Our target is NAD(P)H dehydrogenase (quinone) from Actinomycetes, or possibly one domain of it.

Target sequence: MSPVHVVYAHPDPASFTREVLDAFVGGLSSYTVSDLYGSGFQPVLSAAEYARPASDPVPSDVAAEQESLDAAEVWAFVYPVWWADCPAMLKGWFDRVWTVGWAYKPGWGRVARRAVVLCTAGYTVAELEKSGVHQAMRTAMLTDRIGARASSSDFVVLGGSVLAGSDPAGWASLKADHLAHAAALARSL

Starting minibinder: DITRSDFENDNLDEKSPYERYLRARAFVKYLRWDEGMSGAEAVAVASETYELDEESIKRLEKIFV

Backbone model:
Amino acid sequence: MSPVHVVYAHPDPASFTREVLDAFVGGLSSYTVSDLYGSGFQPVLSAAEYARPASDPVPSDVAAEQESLDAAEVWAFVYPVWWADCPAMLKGWFDRVWTVGWAYKPGWGRVARRAVVLCTAGYTVAELEKSGVHQAMRTAMLTDRIGARASSSDFVVLGGSVLAGSDPAGWASLKADHLAHAAALARSL
Amino acid sequence: DITRSDFENDNLDEKSPYERYLRARAFVKYLRWDEGMSGAEAVAVASETYELDEESIKRLEKIFV
């Protein structure tokens, strides 16, 4: 089992997304977690960071995130789908952590063996596919953000949580299947 | 495709200590991944290749060893 670093973004510790995180890490033998909301990660790239010369060190919080990613062979991103994307917190994490020389040229190299995206959604996967949202999210996460930084990647959407209100028994059954899927995905890493 | 020579042919004179550290860090991952080296061996090889200072070597050891 390869070491996994998990980047997790959800504000509510009682959320379905947190249950997915718990099931996923329960299937891992070696992992670390960046709990972005829980740690209060600063998601906004500052003017000083934008102007930072490539020759200078990154801020210490960015360095810590990069070190966690480097110590791992596998990266995992666990978050809710909000407005056809990840939360602003996670997007800002990419804005700040994906710096020149580490994440892209000059001097960029392969950083991870595998990356997985494991996100939760109100809509079903079928609904997200029909609207084009599934493909748009997959492209943004796998082609651009992860890109060639991982040798292979997976995009997994655990959908249908809107059922919790209208069909609680159906949701309970679907949720159990989703949690089993998350655990099985973790064991495959 | 990335090869060992992509790292070994880097021009060190044009790199700050931080840039050398970043390139060495990438080389460690290459050595572990593509050549099957242990963390300790990879850190030793990359540190020598990029002529890292003691502080940078300790940082790599903390991450990979």

Every structure and outcome here is a computed prediction, and none has been measured in the laboratory.

We begin with two swaps in the binder's second helix: leucine in place of Tyr18 and asparagine in place of Arg32. The mutant ranks far worse than the starting design. Tyr18 lies against the target's Ser55, Asp56 and Pro57, while Arg32 only grazes its Glu73. The mutant cannot be placed reliably on the target. Losing the ring seems the likelier cause, but the swaps come together, and the start remains our incumbent.

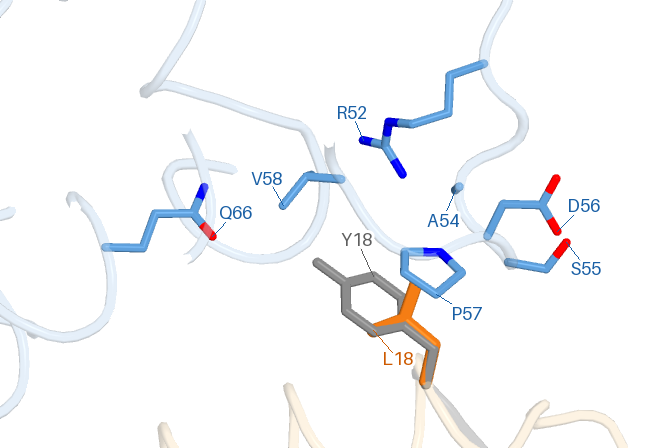
Leucine in place of Tyr18, overlaid on the earlier pose near the target's Ser55, Asp56 and Pro57, with the old side chain gray, the new orange and target residues blue. These views use one predicted model apiece and draw its polar contacts as dashes; the text goes by what most predictions agree on, which may be fewer bonds.

On the same helix, we try glutamine in place of Glu19 and lysine in place of Arg25. The result is a predicted gain. Gln19 rests on the target's Ala54 and Ser55, as glutamate did, and Lys25 keeps the salt bridge to its Asp70. The binder's Lys29 actually loses its hydrogen bond to Asp70's backbone and its packing on Val111. Shedding a negative charge near the target's acidic residues may help, though the contacts do not explain the gain. Both swaps go into the new incumbent.

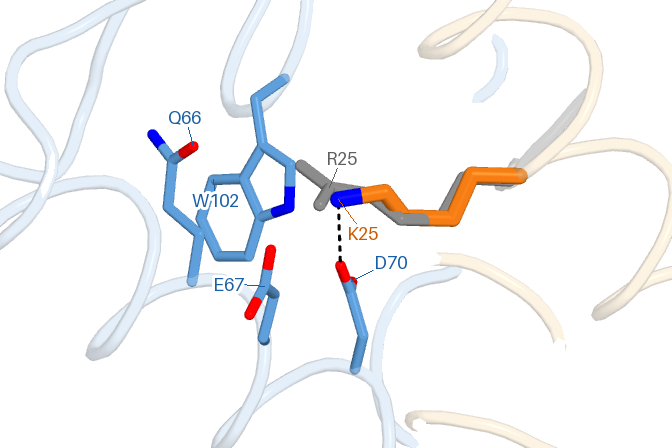
Lysine in place of Arg25, with the target's Glu67, Asp70 and Trp102.

Next come histidine in place of Ser16 and glutamate in place of Tyr50. This pair is predicted to diminish binding sharply. Ser16, in a binder loop, hydrogen-bonds to the backbone of the target's Ser55, whereas Tyr50, on the third helix, has no lasting contact. No dependable pose emerges. Histidine may be too bulky for serine's spot, or losing the tyrosine may unsettle the binder's fold.

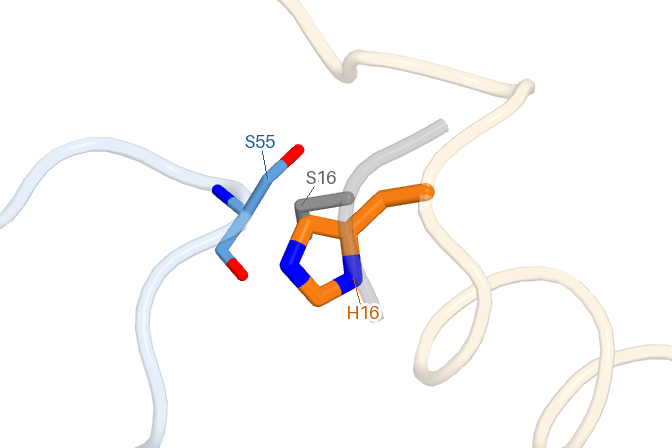
Histidine in place of Ser16, beside the target's Ser55.

Now take asparagine in place of Tyr18, alone. We get a large predicted loss. The packing along the target's loop from Ser55 to Pro57 gives way to an uncertain pose, and this time a single swap is responsible. Aromatic rings sit well against proline, and a short amide probably cannot cover that surface.

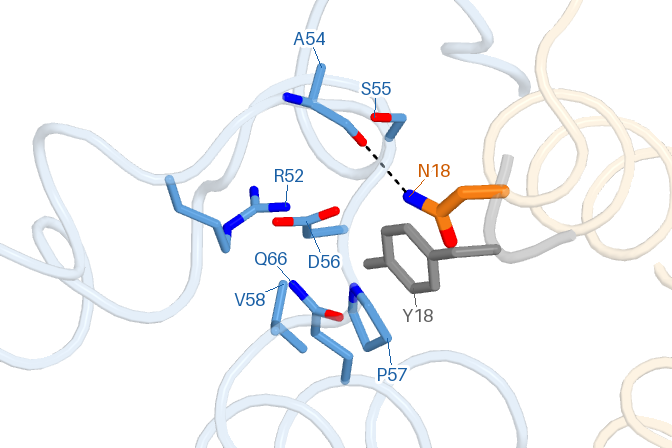
Asparagine in place of Tyr18, near the target's Ser55, Asp56 and Pro57.

With lysine in place of Arg23, on the second helix, the mutant ranks about the same. Arginine leans on the target's Trp108, lysine leans on neighboring Gly107, and the binder's Lys29 regains its packing on the target's Val111. Either long, positive side chain seems to serve, and the incumbent stays.

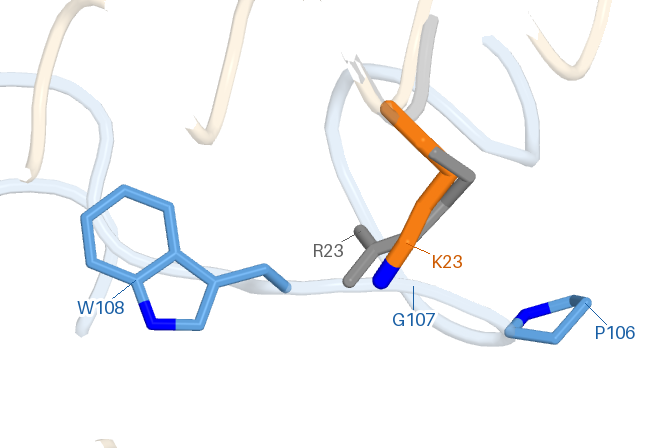
Lysine in place of Arg23, with the target's Pro106, Gly107 and Trp108.

Tryptophan in place of Asp10, in a binder loop, ranks worse. Neither side chain touches the target consistently, so the contacts offer no explanation. Perhaps a large, greasy ring suits this loop less well than a small, charged group.

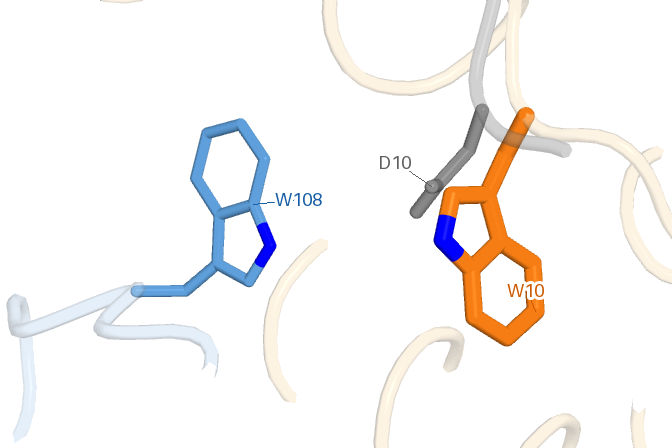
Tryptophan in place of Asp10, with the target's Trp108.

Suppose we put arginine back in place of Lys25, along with tyrosine in place of Trp33. The predicted loss is large. Arg25 keeps the salt bridge to the target's Asp70 but no longer packs against it. Trp33, on the second helix, rests on the target's Glu73, while tyrosine finds no lasting partner. The binder's Tyr18 also slips off the target's Ser55. The smaller ring may fall short, but we have also undone half of an earlier gainful pair.

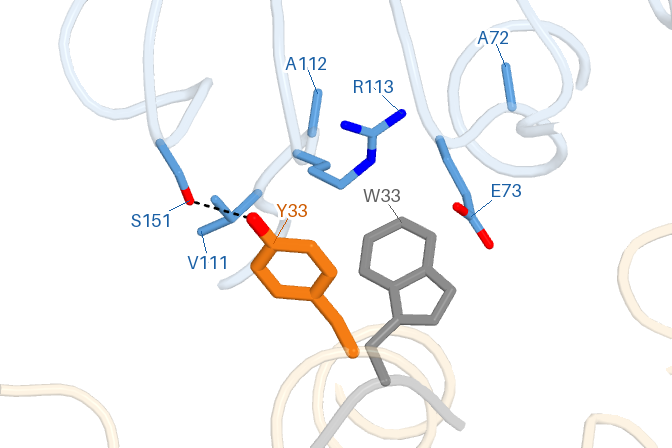
Tyrosine in place of Trp33, with the target's Glu73, Val111, Ala112 and Arg113.

Leucine in place of Tyr21, again on the second helix, is predicted to boost binding. The tyrosine merely brushes the target's Glu67, and leucine makes no regular contact. Tyr18 leaves the target's Ser55 here too, so that contact looks dispensable. Nothing at the interface accounts for the gain, though leucine favors helices and may steady this one. This mutant becomes the incumbent.

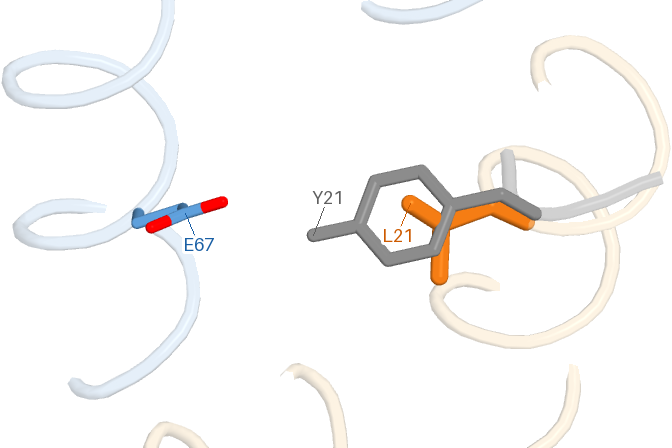
Leucine in place of Tyr21, near the target's Glu67.

We turn to tryptophan in place of Leu22 and glutamine in place of Ile63. Together they rank far worse. Leu22, on the second helix, nestles against the target's Gly101 and Trp102. Ile63, on the fourth, lies along a target helix at Glu67, Asp70 and Ala71. The mutant has no trustworthy pose. Tryptophan could crowd the first site, and glutamine could be too polar for the second.

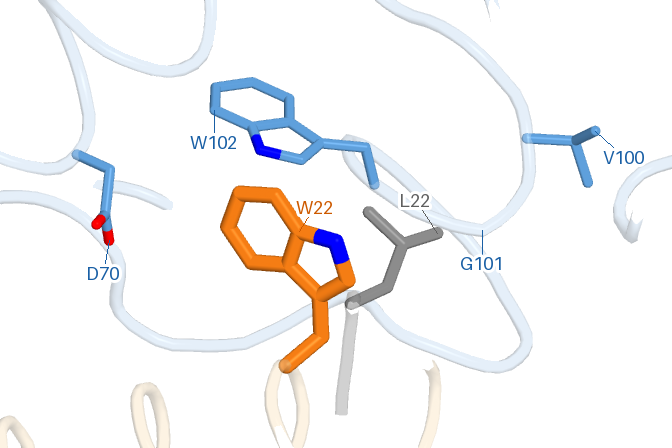
Tryptophan in place of Leu22, with the target's Val100, Gly101 and Trp102.

Glutamate in place of Trp33, with glutamine in place of Asp34, brings a steep predicted loss. In the incumbent, Trp33 spreads over the target's Arg110, Ala112, Arg113 and Ser151, and Asp34 forms a salt bridge with Arg110. The mutant finds no convincing position. You might expect glutamate to suit those arginines, but it apparently cannot make up for removing both the broad ring and the neighboring charge.

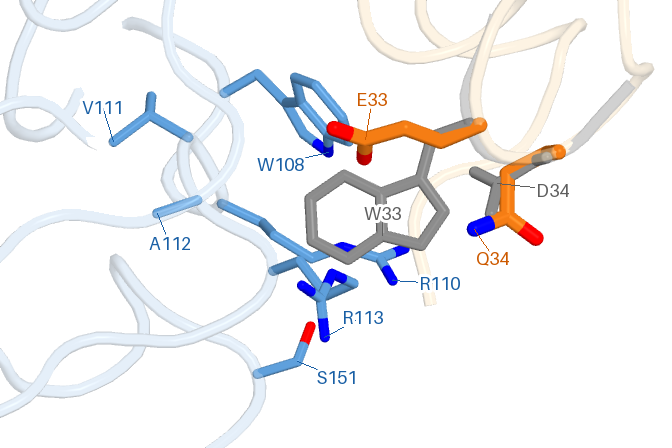
Glutamate in place of Trp33 and glutamine in place of Asp34, overlaid on the earlier pose near the target's Arg110, Ala112 and Arg113.

Now consider glutamate in place of Asp13, in a loop, and glutamine in place of Ser56, on the fourth helix. The mutant ranks better. Neither binder position holds a contact with the target before or after, so any reason is probably indirect. Glutamine is more comfortable in a helix than serine, but we cannot credit either swap alone. Both enter the incumbent.

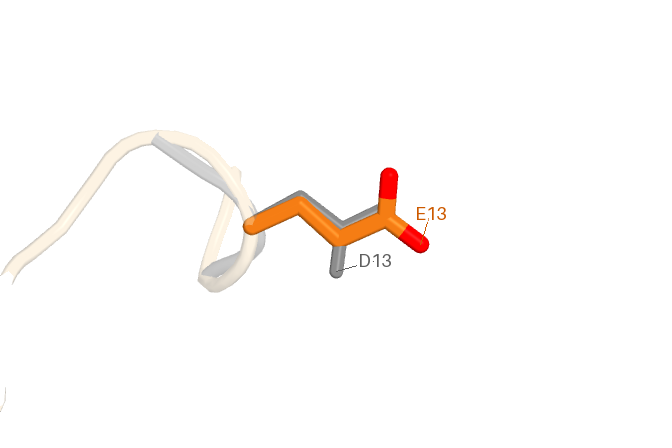
Glutamate in place of Asp13, with no target residue close enough to draw.

Arginine in place of Leu22, paired with valine in place of Ile63, is predicted to diminish binding greatly. Leucine's packing on the target's Gly101 and Trp102, and isoleucine's on its Glu67, Asp70 and Ala71, give way to an unresolved pose. Arginine brings charge to a nonpolar spot, while valine shortens the reach to the target's helix. Either could be responsible.

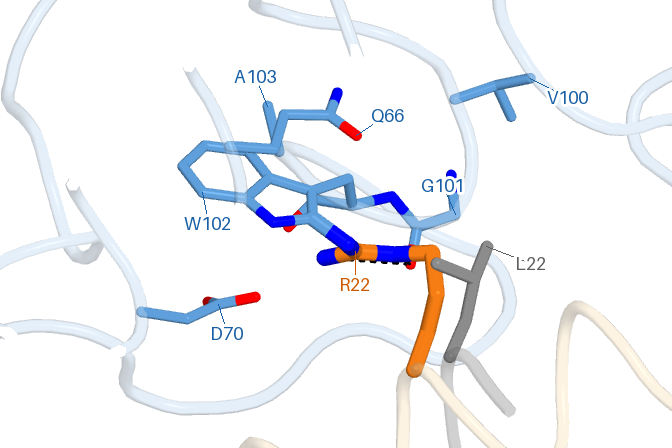
Arginine in place of Leu22, with the target's Asp70, Gly101 and Trp102.

What about tryptophan in place of Tyr18 and methionine in place of Leu22? That mutant ranks far worse. Trp18 keeps tyrosine's contacts with the target's Asp56 and Pro57 and adds Ser55 and Val58. Met22 still meets the target's Trp102 but loses Gly101. So touching more of the target need not help. The larger ring may shift the helix, or flexible methionine may fit less snugly than leucine.

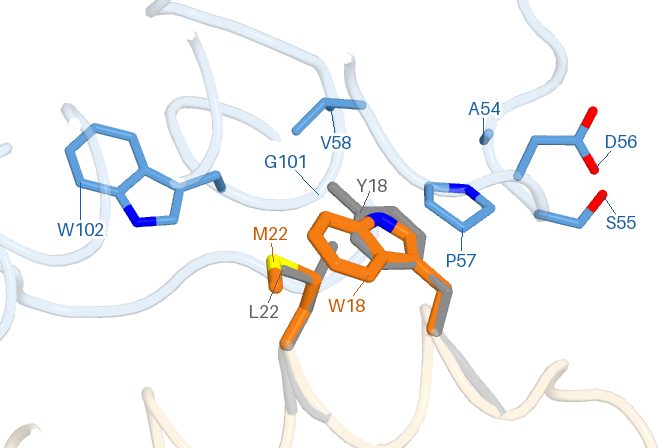
Tryptophan in place of Tyr18 and methionine in place of Leu22, with the target's Ser55 to Val58, Gly101 and Trp102.

Glutamate in place of Ser16 and serine in place of Lys25 give a large predicted loss. Glu16 still touches the target's Ser55, but the backbone hydrogen bond is gone. Lys25 forms salt bridges to the target's Glu67 and Asp70, whereas serine scarcely reaches Asp70. Elsewhere, the binder's Ile2 picks up the target's Gly109, and its Arg59 stops packing on Glu67. Both swaps remove polar links and make the binder more negative near acidic residues, so both may contribute.

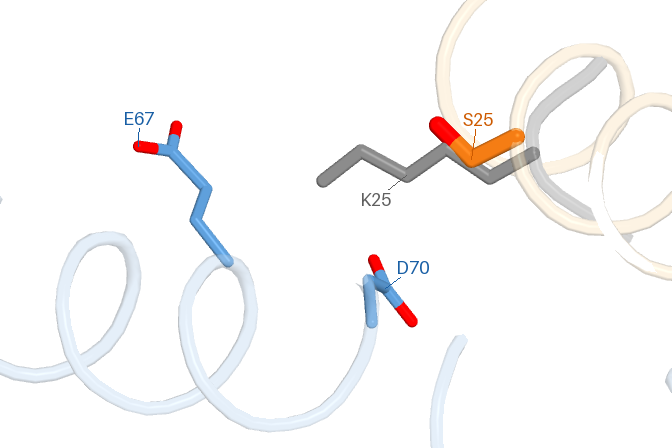
Serine in place of Lys25, with the target's Glu67 and Asp70.

Valine in place of Trp33, by itself, is predicted to diminish binding severely. Tryptophan covers the target's Glu73, Arg110, Val111 and Ala112, while valine only skims Arg110. Being hydrophobic is apparently not enough here. The site seems to need tryptophan's breadth, which also fits what we saw with tyrosine and glutamate.

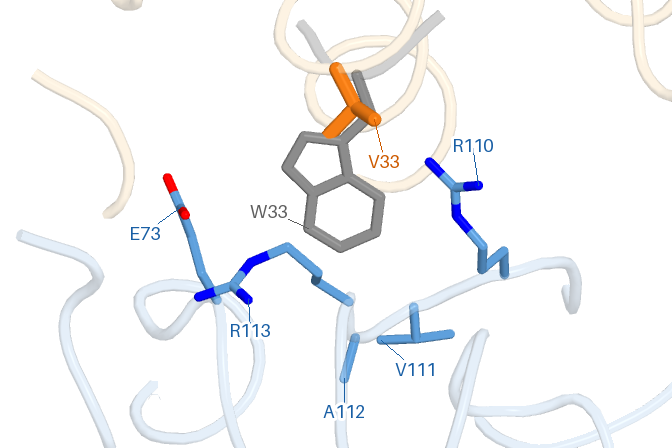
Valine in place of Trp33, with the target's Glu73 and Arg110 to Arg113.

Glutamine in place of Arg23 ranks worse. Arginine lightly touches the target's Gly107 and Trp108, and glutamine loses even that. Since lysine was tolerated, length or positive charge probably matters here.

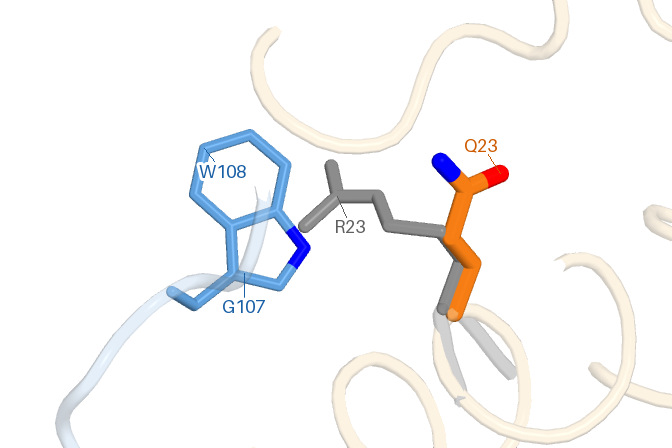
Glutamine in place of Arg23, near the target's Gly107 and Trp108.

The best design overall is therefore the incumbent carrying Glu13, Gln19, Leu21, Lys25 and Gln56. It ranks far better than the start, and its interface is predicted with confidence.

Final sequence: DITRSDFENDNLEEKSPYQRLLRAKAFVKYLRWDEGMSGAEAVAVASETYELDEEQIKRLEKIFV

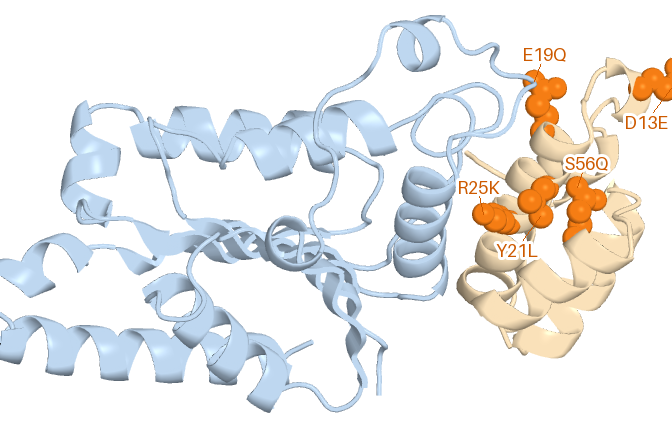
The final complex, with the target pale blue, the binder pale orange and side chains that differ from the start as orange spheres.

So what does this target want? The predictions favor a binder whose second helix presents two aromatic rings: Tyr18 against the target's Asp56 and Pro57, and Trp33 across its Glu73 and Arg110 to Ala112. Single swaps support both. On evidence from paired swaps, they also favor medium-sized hydrophobic side chains, with Leu22 on the target's Gly101 and Trp102 and Ile63 along its helix, and a small Ser16 hydrogen-bonding to the backbone of its Ser55.

The modelled charges are complementary. The binder's Lys25, Lys29 and Arg59 meet the target's acidic Glu67 and Asp70, its Arg32 meets Glu73, and its Asp34 meets Arg110. Binder position 23 does best with arginine or lysine.

The predictions argue against shrinking either ring, adding bulk or charge at binder positions 16 and 22, or giving up salt bridges. Keep those anchors and explore around them, since some predicted gains come from positions with little or no contact with the target.